Reshaping an antibody interface against Rhs2d

The target was Rhs2d from Pseudomonas: MSKYYTSQFVWKNIDEKRAVRYLCFFDLSSKKYAVQNAEFFYLPINSQRLLEADVNGIELFIDTSPLERCDWFDDLLEAVEDHDLIF

The starting binder was an antibody Fv: VH: QVQLVQSGAEVKKPGASVKVSCKASGYTFTNLAINWMRQAPGQGLEWMGWILTQNGDKTYADKFQGRVTFTLDTSISTAYMELSRLRSDDTAVYYCARKDKKNKSAGLIYWGQGTLVTVSS VL: DVVMTQSPLSLPVTLGQPASISCRSSQSLLLLTGKELLHWYLQKPGQSPQLLIYLASKRFSGVPDRFSGSGSGTDFTLKISRVEAEDVGVYYCMQDYYFLHTFGQGTKLEIK

The site joined strands bearing K12, I14, V20 and F40 to an acidic helical stretch that led into L85, I86 and F87, the last residue of the sequence shown. Antibody residues are always marked heavy or light, unmarked residues belong to the target, and numbering is sequential along each chain. Every structure and outcome here reflects a computer model's view of the interface rather than a laboratory measurement. Each variant was made from the best design so far, the incumbent, and compared with it.

The first variant combined heavy N31→I with light F99→Y. The asparagine had grazed H83 and I86, while the phenylalanine lay among K12, I14, V20, F40, D84 and F87. The pair came out about level in the prediction and was not kept. Isoleucine rested against I86, and tyrosine preserved the packing while hydrogen bonding to Y22 and D84. Heavy D57 also engaged F40, yet these additions brought no clear advantage.

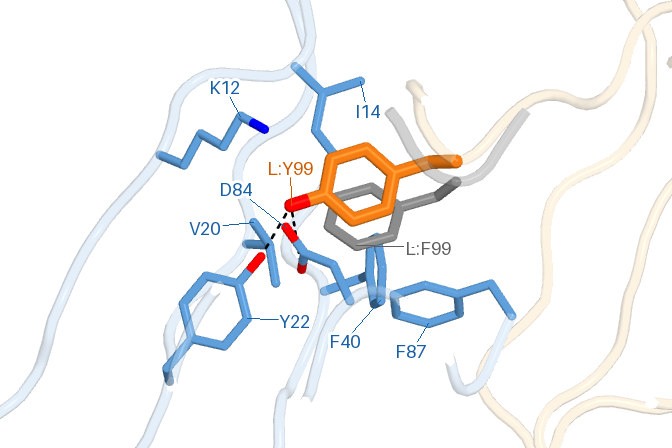
Light F99→Y is shown with Y22, F40, D84 and F87, with the old side chain gray, the new one orange and target residues blue. These views use one predicted model apiece and draw its polar contacts as dashes; the text counts only contacts that most of the models share.

Next came heavy T59→K, heavy S105→Y and light F99→T. The threonine had brushed R18 and Y42, the serine had brushed L85, and the phenylalanine filled the pocket between strands and helix. This variant was inferior by the score. The new residues could not be placed reliably, so contacts offered no explanation, although losing the aromatic ring was a plausible cause.

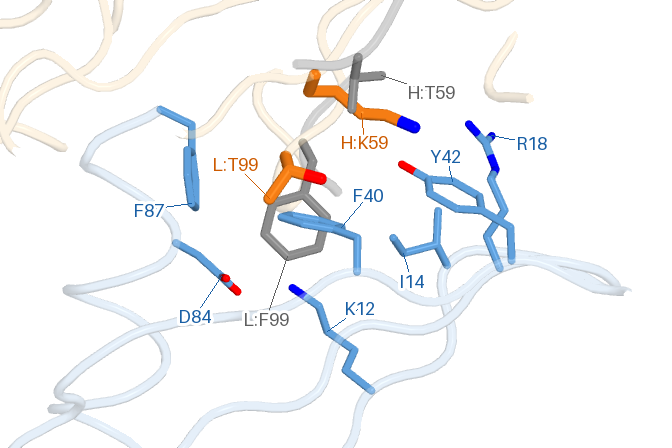
Light F99→T and heavy T59→K are shown with I14, R18, F40, Y42 and F87.

Heavy D57→S was paired with light L32→S. The aspartate had sat near the similarly charged E39, while the leucine touched L77 and hydrogen bonded to E81 through its backbone. Together the swaps were predicted to be harmless, but the incumbent stayed. Heavy S57 skimmed A38 and E39, and light S32 added a hydrogen bond to E81. Relieving the charge repulsion apparently counted for little in this combination.

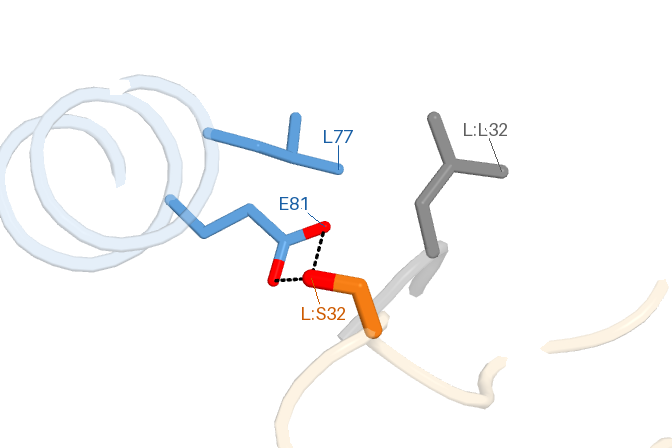
Light L32→S is shown beside L77 and E81.

Another variant carried heavy K101→L and light Y98→H. The lysine had no lasting target contact, and the tyrosine leaned on K12. The modelled interaction stayed much the same, and neither swap was retained. Leucine likewise found no steady partner, and histidine only grazed I14. Either the K12 contact mattered little, or gains elsewhere, including heavy D57 against F40, offset its loss.

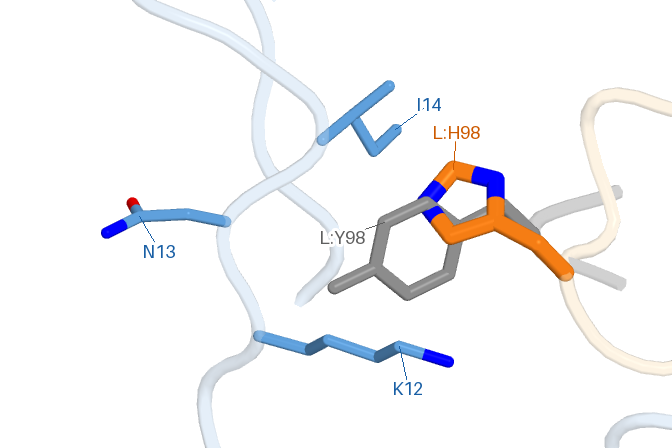
Light Y98→H is shown near K12, N13 and I14.

Heavy N35→G, light L32→E and light H101→Y were tried together. The asparagine had just reached F87, the leucine contacted L77 and E81, and the histidine hydrogen bonded to the F87 backbone. By the score this was roughly a tie, leaving the incumbent in place. Glycine lost contact, glutamate kept both of leucine's partners, and tyrosine preserved the bond to F87 while also packing against it. Retaining those hydrogen bonds may have made the swaps tolerable.

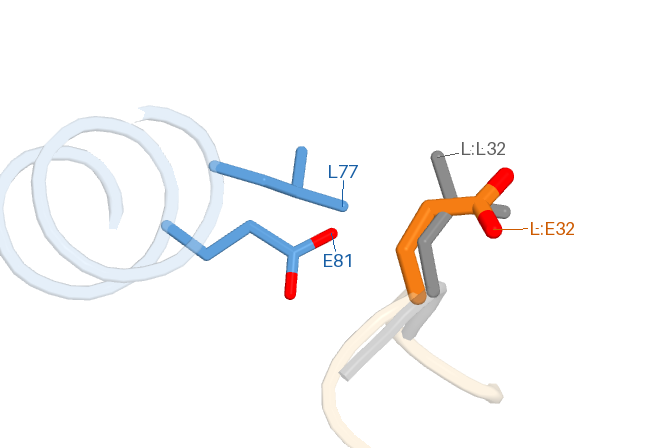
Light L32→E is shown with L77 and E81.

Light L32→S was then tested alone, again replacing the leucine beside L77 and E81. It was predicted to be neutral and was not adopted. Serine kept the existing contacts and gained a hydrogen bond to E81, but neighboring light T33 lost one. The tolerance of both serine and glutamate suggested that this position worked mainly through its backbone.

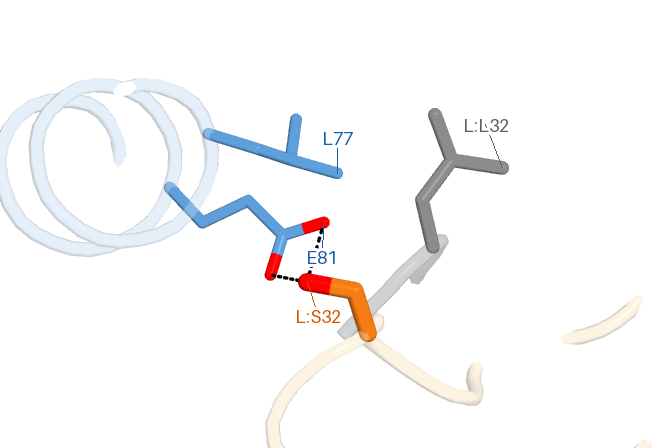
The single swap light L32→S is shown against L77 and E81.

Heavy L52→N replaced a leucine in the second heavy-chain binding loop that had rested on I86. The variant came out ahead in the prediction and became the incumbent. Asparagine lay against F87 instead. Nearby, heavy N55 hydrogen bonded to the A38 backbone, while heavy D57 lost its close approach to E39, packed against F40 and bonded to its backbone. The polar replacement probably let the whole loop settle better along the strand, since similar F40 contacts had appeared earlier without benefit.

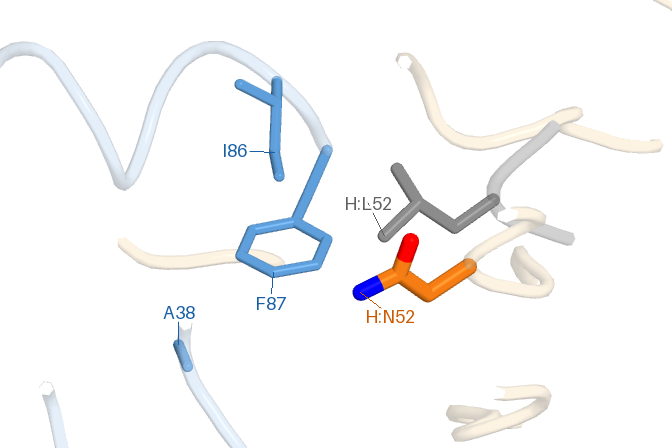
Heavy L52→N is shown with A38, I86 and F87.

On that background came heavy D57→W and light F99→N. The aspartate now held F40 and formed a salt bridge with R49, while the phenylalanine touched I14, V20, F40, D84 and F87. The modelled interaction got weaker. Tryptophan merely lay against R49, and asparagine hydrogen bonded to K12 and D84 but let go of I14 and V20. Lost charge pairing, a less well filled pocket, or both could have been responsible.

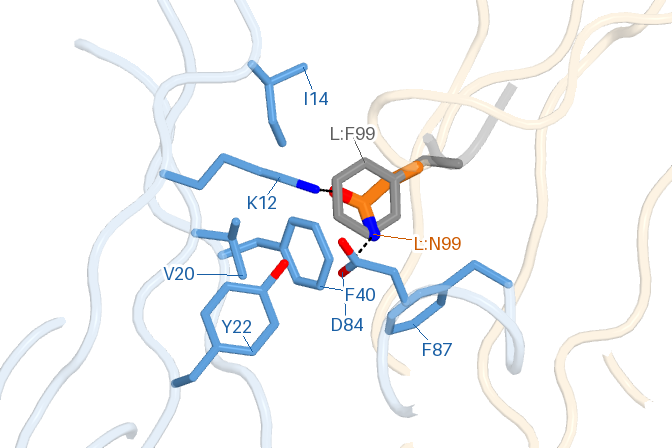
Light F99→N is shown among K12, I14, V20, F40, D84 and F87.

Heavy D57→Y changed only the aspartate that contacted F40 and R49. The swap was predicted to destabilize the complex. Tyrosine still packed against F40 but made neither the backbone hydrogen bond nor the salt bridge. Those polar contacts therefore seemed valuable. Serine had been tolerated here earlier, but in a design where the aspartate had not yet formed them.

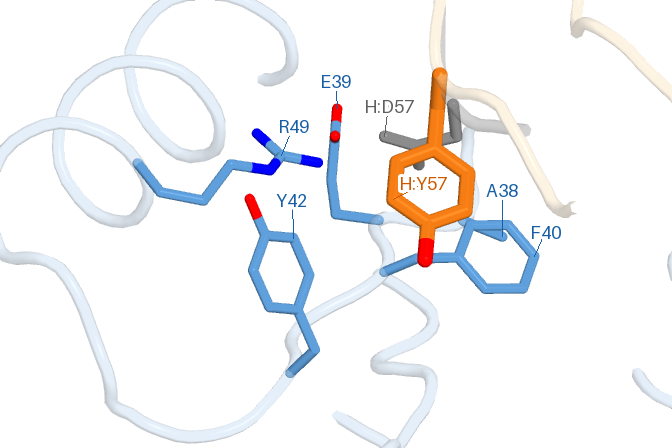
Heavy D57→Y is shown with E39, F40 and R49.

The following variant joined heavy Q54→L, light Y98→R and light F99→W. The glutamine had hydrogen bonded to N56 and touched L60, the tyrosine now only brushed K12, and the phenylalanine occupied its pocket. The trio was superior by the score, and all three swaps were carried forward. Leucine packed against N37 and L60. Arginine formed salt bridges with E81 and D84, despite lying near the positive K12. Tryptophan filled the pocket and hydrogen bonded to Y22 and D84. A positive charge suited the acidic helix, and a large ring with a hydrogen bond donor suited the partly polar pocket, but no single swap could be credited from this comparison.

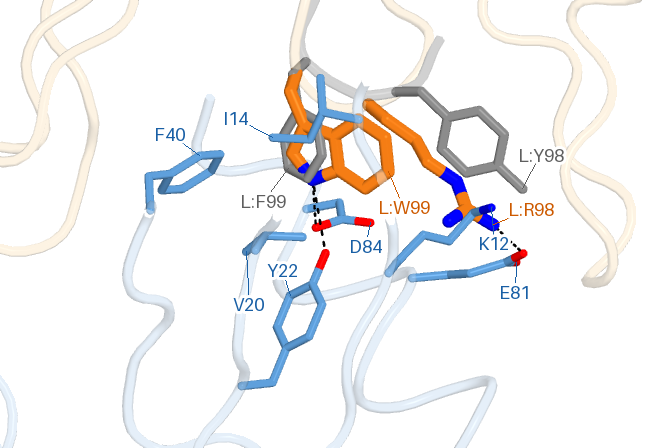
Light F99→W and light Y98→R are shown with K12, Y22, F40, E81 and D84.

Heavy N35→Q and heavy T59→I came next. In this incumbent, the asparagine hydrogen bonded to the F87 backbone, and the threonine made glancing contact with R18, F40 and Y42. The modelled interaction got stronger, so both swaps entered the incumbent. Glutamine only grazed F87, whereas isoleucine settled against F40. Nonpolar packing on that ring may have outweighed the lost hydrogen bond, though the swaps were not tested separately.

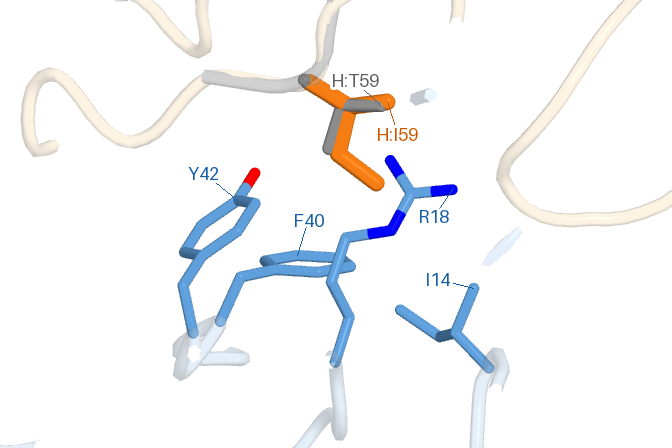
Heavy T59→I is shown near I14, R18, F40 and Y42.

Heavy D57→Y returned alongside light L31→F and light R98→M. The aspartate had engaged F40 and R49, the leucine touched E81, and the arginine paired with D84. This variant came out far behind in the prediction. Tyrosine hydrogen bonded to E39 and N56, phenylalanine reached L85 as well as E81, and methionine lay against I14. However, the salt bridges to R49 and D84 vanished, as did the hydrogen bonds from light W99 to Y22 and D84 and from heavy N55 to A38. The new contacts apparently could not replace that polar network.

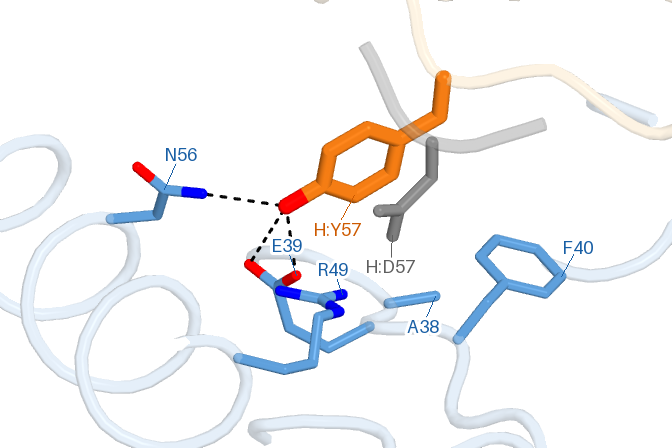
Heavy D57→Y is shown with E39, F40, R49 and N56.

Heavy K99→Y replaced a lysine in the third heavy-chain loop that hydrogen bonded to the backbones of L85 and F87. It was predicted to be very harmful. Tyrosine scarcely reached L85, and the losses spread: heavy K104 left L85, light R98 lost its salt bridge, and light H101 lost its bond to F87. Lysine's slender, positive side chain probably anchored the oxygen-rich end of the target chain in a way a bulky ring could not.

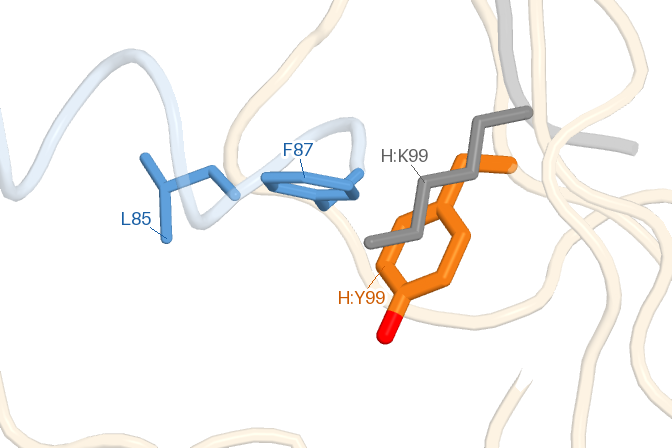
Heavy K99→Y is shown beside L85 and F87.

Light R98→H altered only the arginine paired with D84. The result was inferior by the score. Histidine still hydrogen bonded to D84, but the salt bridge was gone. Because histidine is shorter and mostly uncharged, this suggested that arginine's charge and reach mattered in this design.

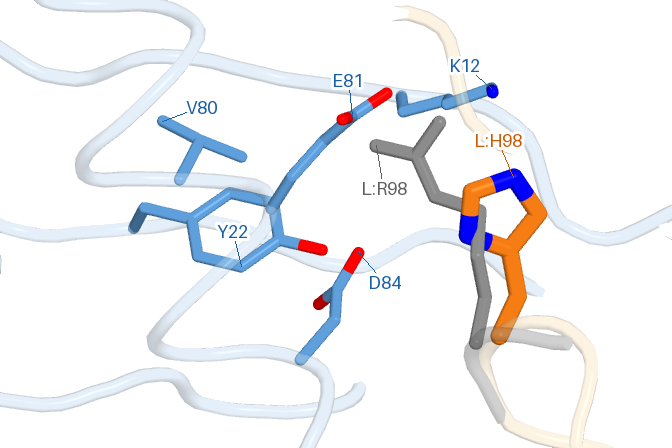
Light R98→H is shown with K12, E81 and D84.

Light H101→T replaced the histidine that now both packed against F87 and bonded to its backbone. The modelled interaction became much weaker. Threonine made no lasting contact, and hydrogen bonds from heavy K58 to Y42 and from light T33 to E81 also disappeared. It was probably too short to reach F87, which the longer tyrosine had managed earlier.

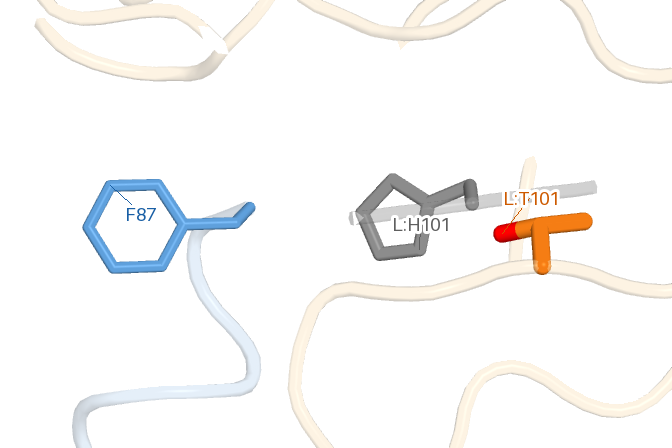
Light H101→T is shown next to F87.

Heavy K99→H revisited the lysine that held the L85 and F87 backbones. This swap was predicted to destabilize the complex severely. Histidine rested on I86 without making either bond, and the salt bridge from light R98 to D84 was again lost, along with hydrogen bonds to Y22 and Y42. As with tyrosine, a ring seemed a poor substitute for a flexible chain ending in a positive charge.

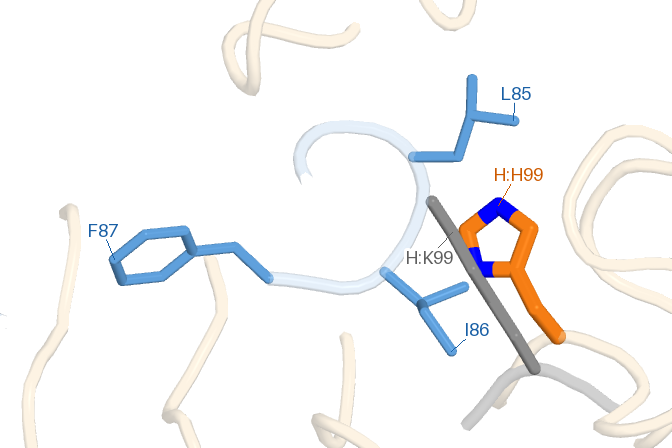
Heavy K99→H is shown with L85, I86 and F87.

Light H101→D put an acid in place of the histidine contacting F87. The variant fell far behind in the prediction. Aspartate found no steady partner, and the same bonds to Y42 and E81 were lost as with threonine. Repulsion from the target's terminal carboxylate may have contributed, but insufficient reach would account for both replacements.

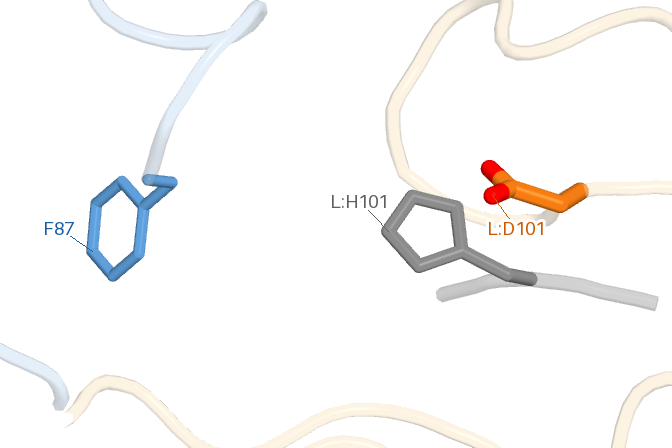
Light H101→D is shown beside F87.

Heavy D57→M was combined with heavy I59→F. Both old residues had packed against F40, and the aspartate also bonded to its backbone and paired with R49. The pair was greatly inferior by the score. Methionine touched E39 and F40, and phenylalanine spread across I14, R18 and F40. Yet the aspartate's polar contacts were lost, together with hydrogen bonds from heavy N55 to A38, heavy K99 to F87 and the light T33 backbone to E81. Broader packing again seemed unable to compensate, although the blame could not be divided between the swaps.

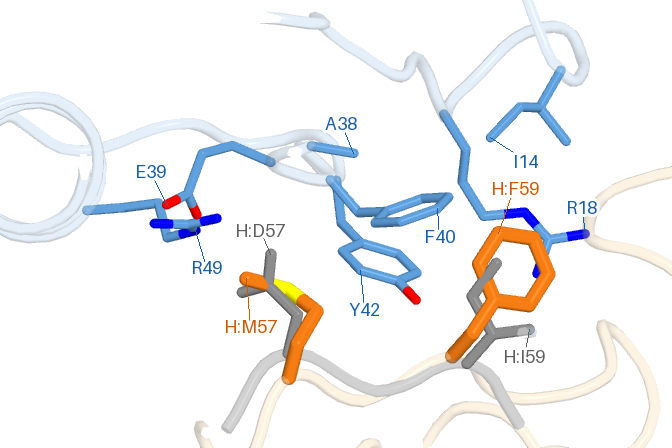
Heavy D57→M and heavy I59→F are shown with I14, R18, E39, F40 and R49.

The best design overall carried heavy N35→Q, heavy L52→N, heavy Q54→L, heavy T59→I, light Y98→R and light F99→W. It came out far ahead of the start in the prediction, with a confidently modelled interface.

Its sequence was: VH: QVQLVQSGAEVKKPGASVKVSCKASGYTFTNLAIQWMRQAPGQGLEWMGWINTLNGDKIYADKFQGRVTFTLDTSISTAYMELSRLRSDDTAVYYCARKDKKNKSAGLIYWGQGTLVTVSS VL: DVVMTQSPLSLPVTLGQPASISCRSSQSLLLLTGKELLHWYLQKPGQSPQLLIYLASKRFSGVPDRFSGSGSGTDFTLKISRVEAEDVGVYYCMQDYRWLHTFGQGTKLEIK

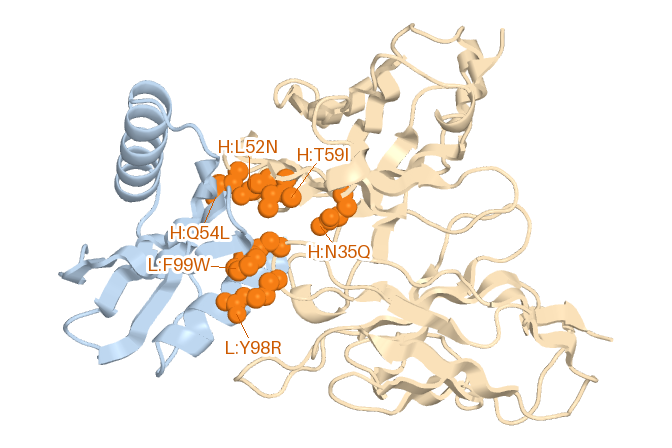
The whole final complex is shown with the target pale blue, the binder pale orange and the side chains that differ from the start as orange spheres.

The predictions favored a binder that held the end of this target sequence through its backbone, using lysine at heavy 99 and a hydrogen bonding side chain with enough reach, such as histidine, at light 101. Along the strand around F40, they favored asparagine at heavy 52 and, with it, aspartate at heavy 57 to meet the F40 backbone and R49. Near D84 they favored arginine at light 98. A large aromatic at light 99 and aliphatic residues at heavy 54 and heavy 59 also fitted well, though their support came only from combined swaps. Light 32 tolerated varied side chains while its backbone held E81. The changes to avoid were rings at heavy 99, short side chains at light 101, probably small ones at light 99, and bulk that added packing at the expense of salt bridges and backbone hydrogen bonds.